The target is a bacterial Fis-type helix-turn-helix protein, or possibly one domain of it: MAKLRRLSPNLKLIVRDFEIDKLHDLMQSGKVNLAIAFPDYIPDSYPIVTLFEEHHVCVASPNASIAQFPPSLADVANYPSIIASPSRPNFKGSIDDWFKQFGLKRNIVISAPCFSVVPMYLKTTDSIAFLPSRAIKGLDLIEIALEQSPDKFDVIAAWHPRYNEDALQKWVVSLLKESE

The starting design is a 69-residue minibinder: SPDYSKAFTLFLFAKKLIERLSRILDDGEDEEAKRLLKGKRIVPILYTPGGNPEAPPAIEIQFEDIDDN

Predicted structure:
Amino acid sequence: MAKLRRLSPNLKLIVRDFEIDKLHDLMQSGKVNLAIAFPDYIPDSYPIVTLFEEHHVCVASPNASIAQFPPSLADVANYPSIIASPSRPNFKGSIDDWFKQFGLKRNIVISAPCFSVVPMYLKTTDSIAFLPSRAIKGLDLIEIALEQSPDKFDVIAAWHPRYNEDALQKWVVSLLKESE
Amino acid sequence: SPDYSKAFTLFLFAKKLIERLSRILDDGEDEEAKRLLKGKRIVPILYTPGGNPEAPPAIEIQFEDIDDN
């Protein structure tokens, strides 16, 4: 049985589908002190701090056939792949754009509704997935060595300049930098 | 276009953030946190990719006053 955790009355977490068109509009509403996002979504005029850098890794079960030899990039692209695509079964992202730079297209065989189930499918099929490197910690999965890797990406915090001197804002930024 | 694999990064970060905030708020040793959050609630909002593929994943941080009286 998992241990149940009680949250402080000073803390409330909300998880929701994102239906708001632009992050800029959220920040302009006056209710958002700070946003955590990727640089591509933040207008250049906003103050930012980089929280951490991340990258994708190609992962498989330790028993996957691809684990036996160093694969070429074409071998990886042709290998049965699992993606998570919550709104469209075959939606593709930066990994597919990256393969396209080499004239390659992934062989997607499973499209799962969320990332939490991808490790389960990896353990029951001879397949691969691309996941953020932090996602595989503590899982019985191995990283497949790549001849070339997708570009790294930053996770940033951004805020409206009106909060530059706000003590609570500064405290949150410090907390976020320590929490990566 | 949105990148759902990158969005998973924010989910993992949100989990770590909640764990960190819970420790700070329960521990009581952070005097600055106690002063700054007196009468306030910190509200992380995790936006996940939904039906709109153009909507970016994000975490926003809001503060609200605790209506205690």
């Amino acid at each position: 049985m998992a241990k149940l955790r009680r949250l402080s009355p000073n803390l409330k977490l909300i998880v929701r589908d994102f239906e708001i068109d632009k992050l800029h509009d959220l920040m302009q509403s006056g209710k958002v002190n700070l946003a955590i996002a990727f640089p591509d979504y933040i207008p250049d005029s906003y103050p930012i701090v980089t929280l951490f850098e991340e990258h994708h890794v190609c992962v498989a079960s330790p028993n996957a056939s691809i684990a036996q030899f160093p694969p070429s990039l074409a071998d990886v692209a042709n290998y049965p792949s699992i993606i998570a695509s919550p709104s469209r079964p075959n939606f593709k992202g930066s990994i597919d754009d990256w393969f396209k730079q080499f004239g390659l297209k992934r062989n997607i065989v499973i499209s799962a509704p969320c990332f939490s189930v991808v490790p389960m499918y990896l353990k029951t099929t001879d397949s691969i997935a691309f996941l953020p490197s932090r996602a595989i910690k503590g899982l019985d999965l191995i990283e497949i060595a790549l001849e070339q890797s997708p570009d790294k990406f930053d996770v940033i915090a951004a805020w409206h300049p009106r909060y530059n001197e706000d003590a609570l804002q500064k405290w949150v930024v410090s907390l976020l930098k320590e929490s990566e | 276009s949105p990148d759902y694999s990158k969005a998973f990064t924010l989910f993992l970060f949100a989990k770590k953030l909640i764990e960190r905030l819970s420790r700070i708020l329960d521990d009581g040793e952070d005097e600055e946190a106690k002063r700054l959050l007196k009468g306030k609630r910190i509200v992380p909002i995790l936006y996940t990719p939904g039906g709109n593929p153009e909507a970016p994943p994000a975490i926003e941080i809001q503060f609200e006053d605790i209506d205690d009286n």

The binder's first helix lies across a hydrophobic target surface that includes Phe52, Phe115 and Leu176, and its second helix meets target Trp171. Its two strands pair with the target's backbone along Asn10 to Phe18 and Asn33 to Ile36. Every structure and binding outcome here comes from computation rather than experiment. Each mutant edits the parent, the best binder so far.

Q: What follows from lysine in place of Leu10, alanine in place of Ile59 and aspartate in place of Glu64? The originals touch target Phe38, Ile36 and Lys12, respectively.

A: Computed binding goes down sharply. The binder shifts, Lys10 meets target Lys137, Ala59 keeps only its backbone bond, and Asp64 has no steady partner. Lost hydrophobic packing is a plausible cause, though no edit is isolated.

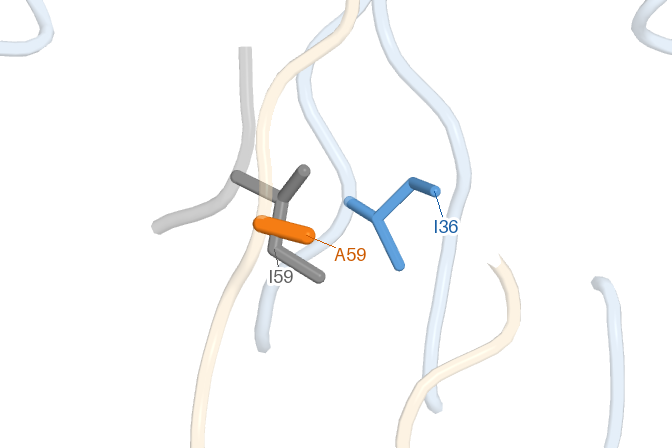
Alanine in place of Ile59 beside target Ile36, with the old side chain gray, the new one orange and the target blue. Each close-up shows one of several predicted models, with close polar atoms joined by dashes; the text goes by what most predictions agree on, which may be fewer bonds.

Q: How about leucine in place of Pro44 and phenylalanine in place of Tyr47? The proline contacts target Leu11 and Ile14; the tyrosine lies against Arg16 and Phe18.

A: The pair is expected to enhance affinity, and this mutant becomes the parent. Phe47 keeps the same neighbors, while Leu44 adds a backbone hydrogen bond to target Lys12. Proline lacks an amide hydrogen, so replacing it may complete the strand pairing, although either edit could contribute.

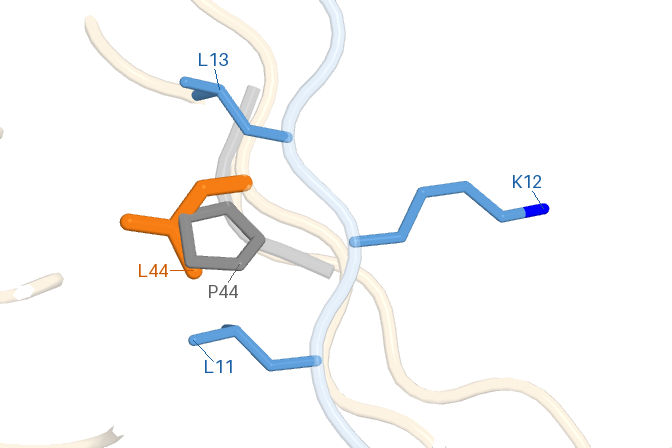
Leucine in place of Pro44, near target Leu11, Lys12 and Leu13.

Q: What happens with leucine in place of Phe13, phenylalanine in place of Asp30 and tyrosine in place of Phe47? Phe13 nestles among target Ile36, Leu51, Phe52, Leu176 and Ser179; Asp30 grazes Trp171; Phe47 meets Arg16 and Phe18.

A: This is predicted to weaken binding. Leu13 loses target Leu51 and Ser179, Tyr47 loses Phe18, and Phe30 finds no lasting contact. The cost cannot be assigned to one edit.

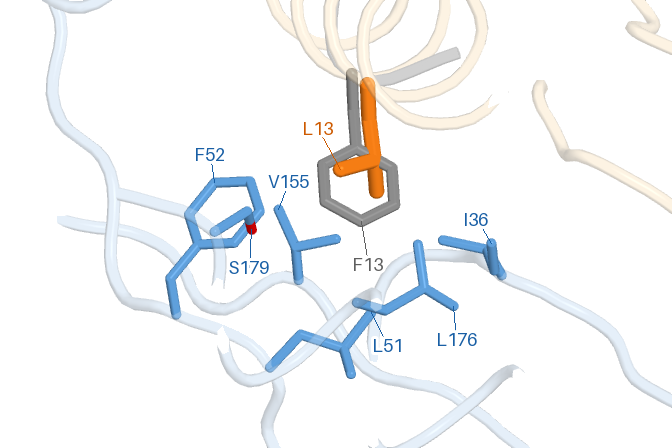
Leucine in place of Phe13, among target Ile36, Phe52 and Leu176.

Q: And tyrosine in place of Phe13, in that same pocket, with leucine in place of Glu54, which hydrogen-bonds to target Phe115 and Ser116?

A: The edits are predicted to be harmless, and the parent stays. Tyr13 adds a hydrogen bond to the backbone of target Leu176, while Leu54 touches only Cys114. A gain and a loss may cancel, or both may be minor.

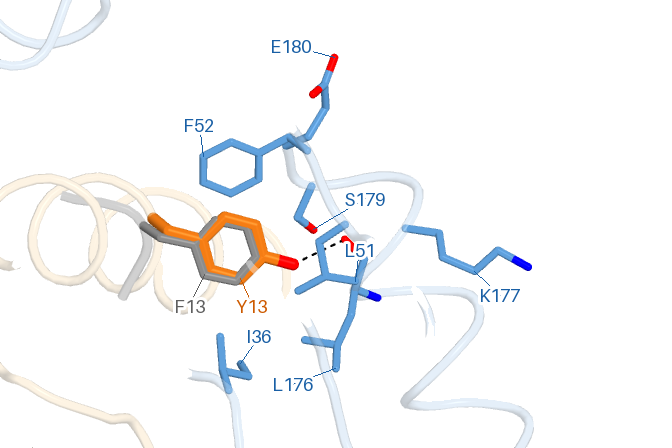
Tyrosine in place of Phe13, among target Phe52, Leu176 and Glu180.

Q: What comes of methionine in place of Leu37 and aspartate in place of Gln62? Leu37 contacts target Asn10, Leu168 and Trp171, and Gln62 rests on Lys31.

A: They are expected to reduce affinity greatly. The binder repositions, Met37 retains only target Trp171, and Asp62 pairs with the backbone of Lys12. That switch of partner suggests disturbed strand pairing.

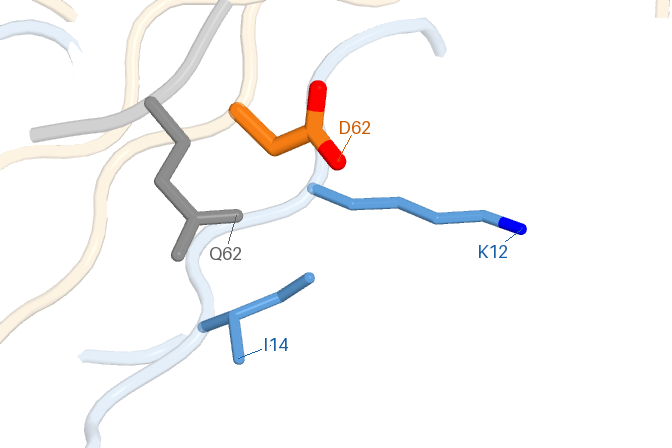
Aspartate in place of Gln62 near target Lys12 and Ile14, with the parent overlaid on the new pose.

Q: How does the design fare with arginine in place of Leu46 and leucine in place of Glu64? Leu46 sits against target Leu13 and Val15, and Glu64 forms a salt bridge with Lys12.

A: Computed binding goes down. Arg46 keeps its backbone bonds but loses the packing, and the salt bridge disappears. A charged side chain probably suits that nonpolar patch poorly.

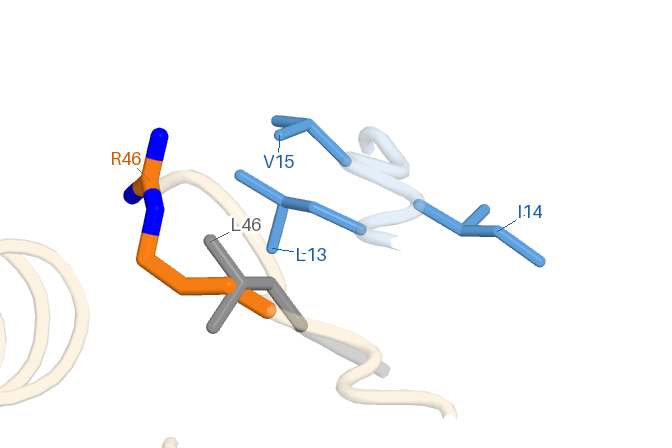
Arginine in place of Leu46, beside target Leu13, Ile14 and Val15.

Q: What about methionine in place of each of Ile45, Leu46 and Glu60? Their side chains touch target Ile14 and Arg16, Leu13 and Val15, and Leu23 and Val32, respectively.

A: Computed binding holds about level, so the parent remains. Met45 loses target Arg16, Met46 preserves leucine's contacts, and Met60 additionally reaches Phe18 and Leu26. Extra contacts need not improve a prediction.

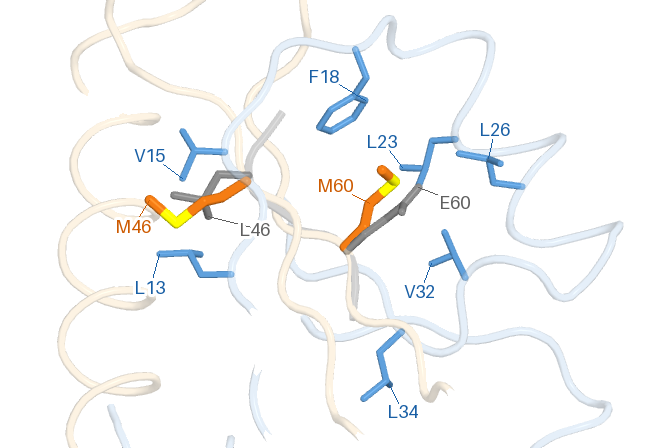
Methionine in place of Glu60 and Leu46, near target Leu13, Val15, Leu23 and Val32.

Q: What is the effect of arginine in place of Lys16, phenylalanine in place of Leu25 and methionine in place of Leu46? Lys16 brushes target Ser179, Leu25 meets Ser8 and Asn10, and Leu46 covers Leu13 and Val15.

A: Predicted affinity hardly moves, and the edits are set aside. Phe25 adds target Leu11, perhaps offset by Arg16 approaching the like-charged Arg134. Met46, still on target Leu13, again seems tolerated.

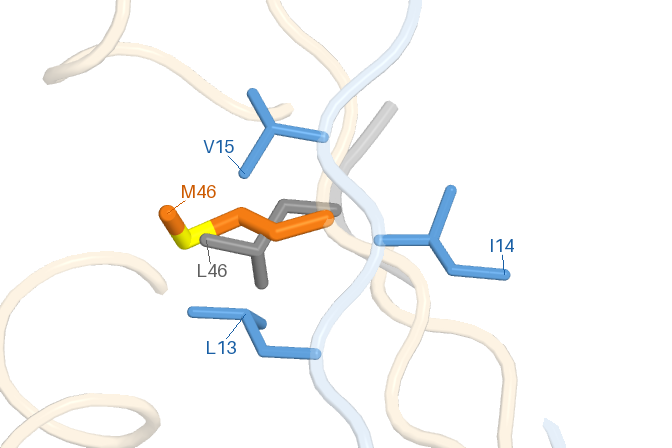
Methionine in place of Leu46, beside target Leu13, Ile14 and Val15.

Q: What if the binder has leucine in place of Phe13, serine in place of Ala33 and tyrosine in place of Leu44? Phe13 fills its pocket, Ala33 touches target Trp171, and Leu44 pairs with Lys12 and Ile14.

A: This mutant is predicted to be very harmful. Leu13 holds only target Phe52 and Leu176, and Ser33 stays on Trp171. Tyr44 touches the same partners but loses both backbone bonds, a likely part of the cost.

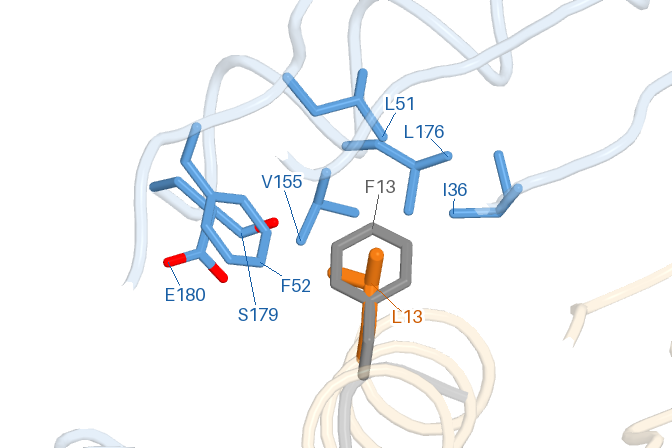
Leucine in place of Phe13, with target Ile36, Leu51, Phe52 and Leu176.

Q: Now isoleucine in place of Phe13, the pocket residue, and methionine in place of Glu64, the partner of target Lys12?

A: Expected affinity is about unchanged, and the parent stands. Ile13 touches only target Ile36 and Phe52, and the salt bridge is gone. That bridge thus appears dispensable, and fewer pocket contacts alone do not explain the Leu13 mutants.

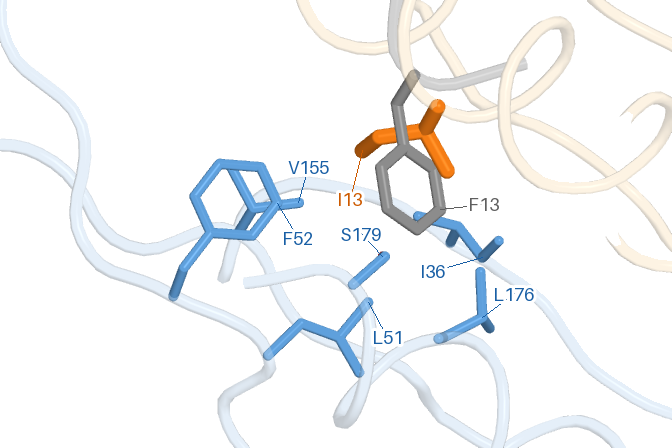
Isoleucine in place of Phe13, among target Ile36, Phe52 and Leu176.

Q: What results from glutamine in place of Ile59 and arginine in place of Glu64? Ile59 both pairs with and leans on target Ile36, while Glu64 bridges to Lys12.

A: These edits are predicted to weaken binding severely. In a shifted pose, Gln59 leaves target Ile36, and Arg64 pairs with Arg6 and Leu7. Both mutants lacking Ile59 fare badly, suggesting it is an anchor, though both also alter position 64.

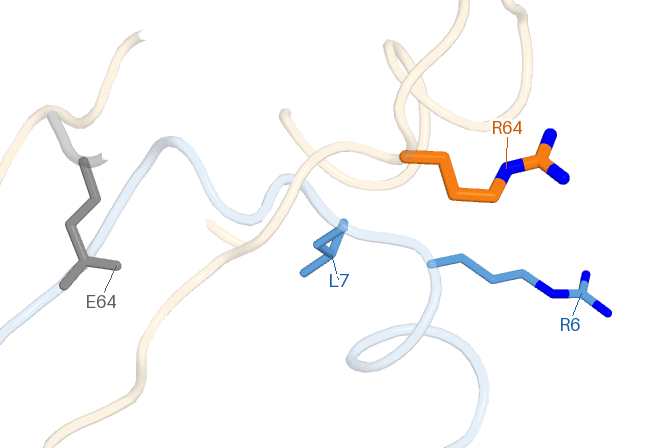
Arginine in place of Glu64 near target Arg6 and Leu7, with the parent overlaid on the new pose.

Q: How about leucine in place of Arg20 and serine in place of Ile42? Arg20 contacts target Leu175 and bridges to Glu178; Ile42 rests on Leu11 and pairs with Asn10 and Lys12.

A: Computed binding goes down steeply. The binder moves, Leu20 keeps only target Leu175, and Ser42 merely touches Lys12, its backbone bonds gone. Serine may support the strand poorly, and the missing salt bridge could also matter.

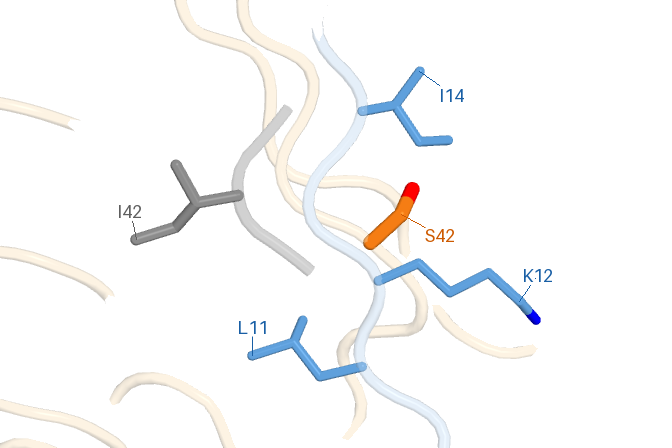
Serine in place of Ile42 near target Leu11, Lys12 and Ile14, with the parent overlaid on the new pose.

Q: And lysine in place of Arg20, the partner of target Leu175 and Glu178, with lysine in place of Gln62, which touches Lys31?

A: The pair is predicted to be harmless but is not carried forward. Lys62 only skims target Lys31 and Asn33. Lys20 preserves the salt bridge, so either positive residue seems to serve.

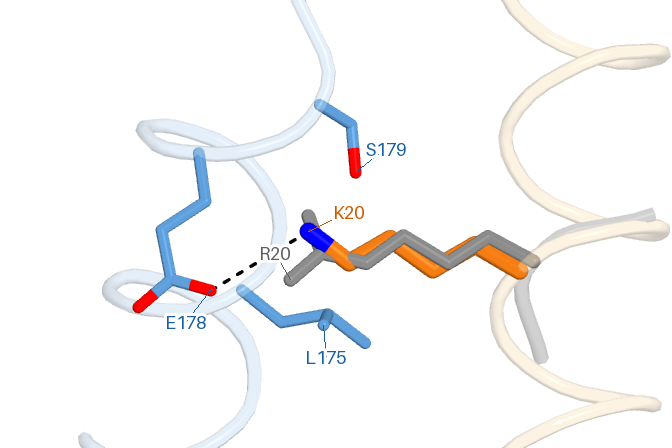
Lysine in place of Arg20, beside target Leu175, Glu178 and Ser179.

Q: What happens with methionine in place of Arg23 and alanine in place of Gly51? The originals make glancing contact with target Arg5 and Asp17, respectively.

A: Computed binding is much the same, and the parent is retained. Met23 settles against target Arg5, and Ala51 brushes Ser87 and Arg88. Both positions look peripheral.

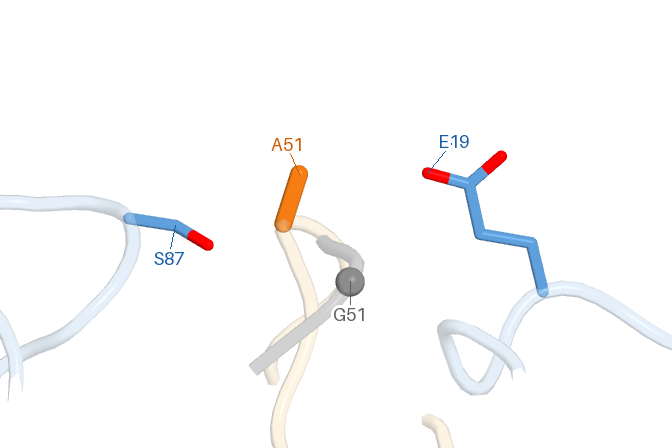
Alanine in place of Gly51 near target Glu19 and Ser87, with the parent overlaid on the new pose.

Q: What comes of lysine in place of Arg20, alanine in place of Pro57 and alanine in place of Glu60? Arg20 engages target Leu175 and Glu178, Pro57 touches Tyr41, and Glu60 meets Leu23 and Val32.

A: Together they are predicted to strengthen binding, giving a new parent. Lys20 keeps the salt bridge, Ala57 meets target Phe18, and Ala60 stays on Val32. Binder Phe47 now reaches target Leu23 and Leu26. The smaller alanines may make room for its ring, though neither is tested alone.

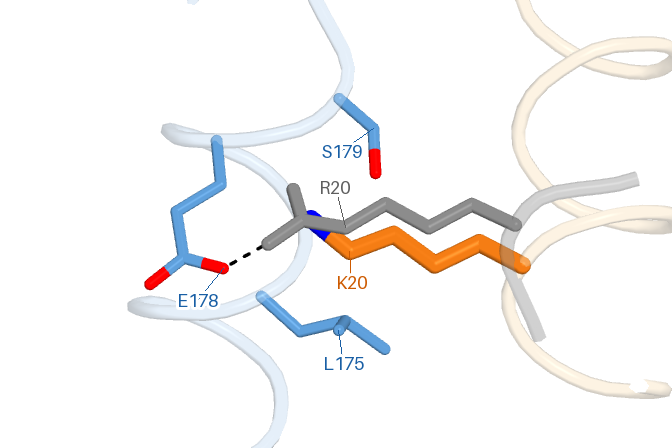
Lysine in place of Arg20, with target Leu175, Glu178 and Ser179.

That mutant is the best overall, predicted to bind far better than the start. It carries Lys20, Leu44, Phe47, Ala57 and Ala60: SPDYSKAFTLFLFAKKLIEKLSRILDDGEDEEAKRLLKGKRIVLILFTPGGNPEAPAAIAIQFEDIDDN

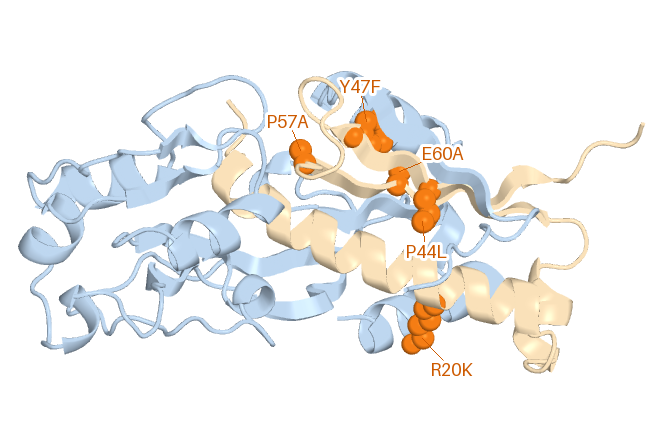
The final complex, with the target pale blue, the binder pale orange and side chains that differ from the start as orange spheres.

The predictions favor a binder whose two strands pair fully with the target and present hydrophobic side chains: Ile42 and Leu44 on target Leu11, leucine or methionine at 46 on target Leu13, and Ile59 on target Ile36. They also favor Phe47 combined with small residues at 57 and 60. On the binder's helices, they favor Leu37 against target Leu168 and Trp171, a positive residue at 20 facing target Glu178, and phenylalanine at 13, where tyrosine and isoleucine also appear tolerated.

The edits to avoid, each seen only in combination, are those accompanied by lost strand pairing or packing: serine at 42, tyrosine at 44, arginine at 46, alanine or glutamine at 59, and aspartate at 62. Lysine at 10 and leucine at 13 also deserve caution.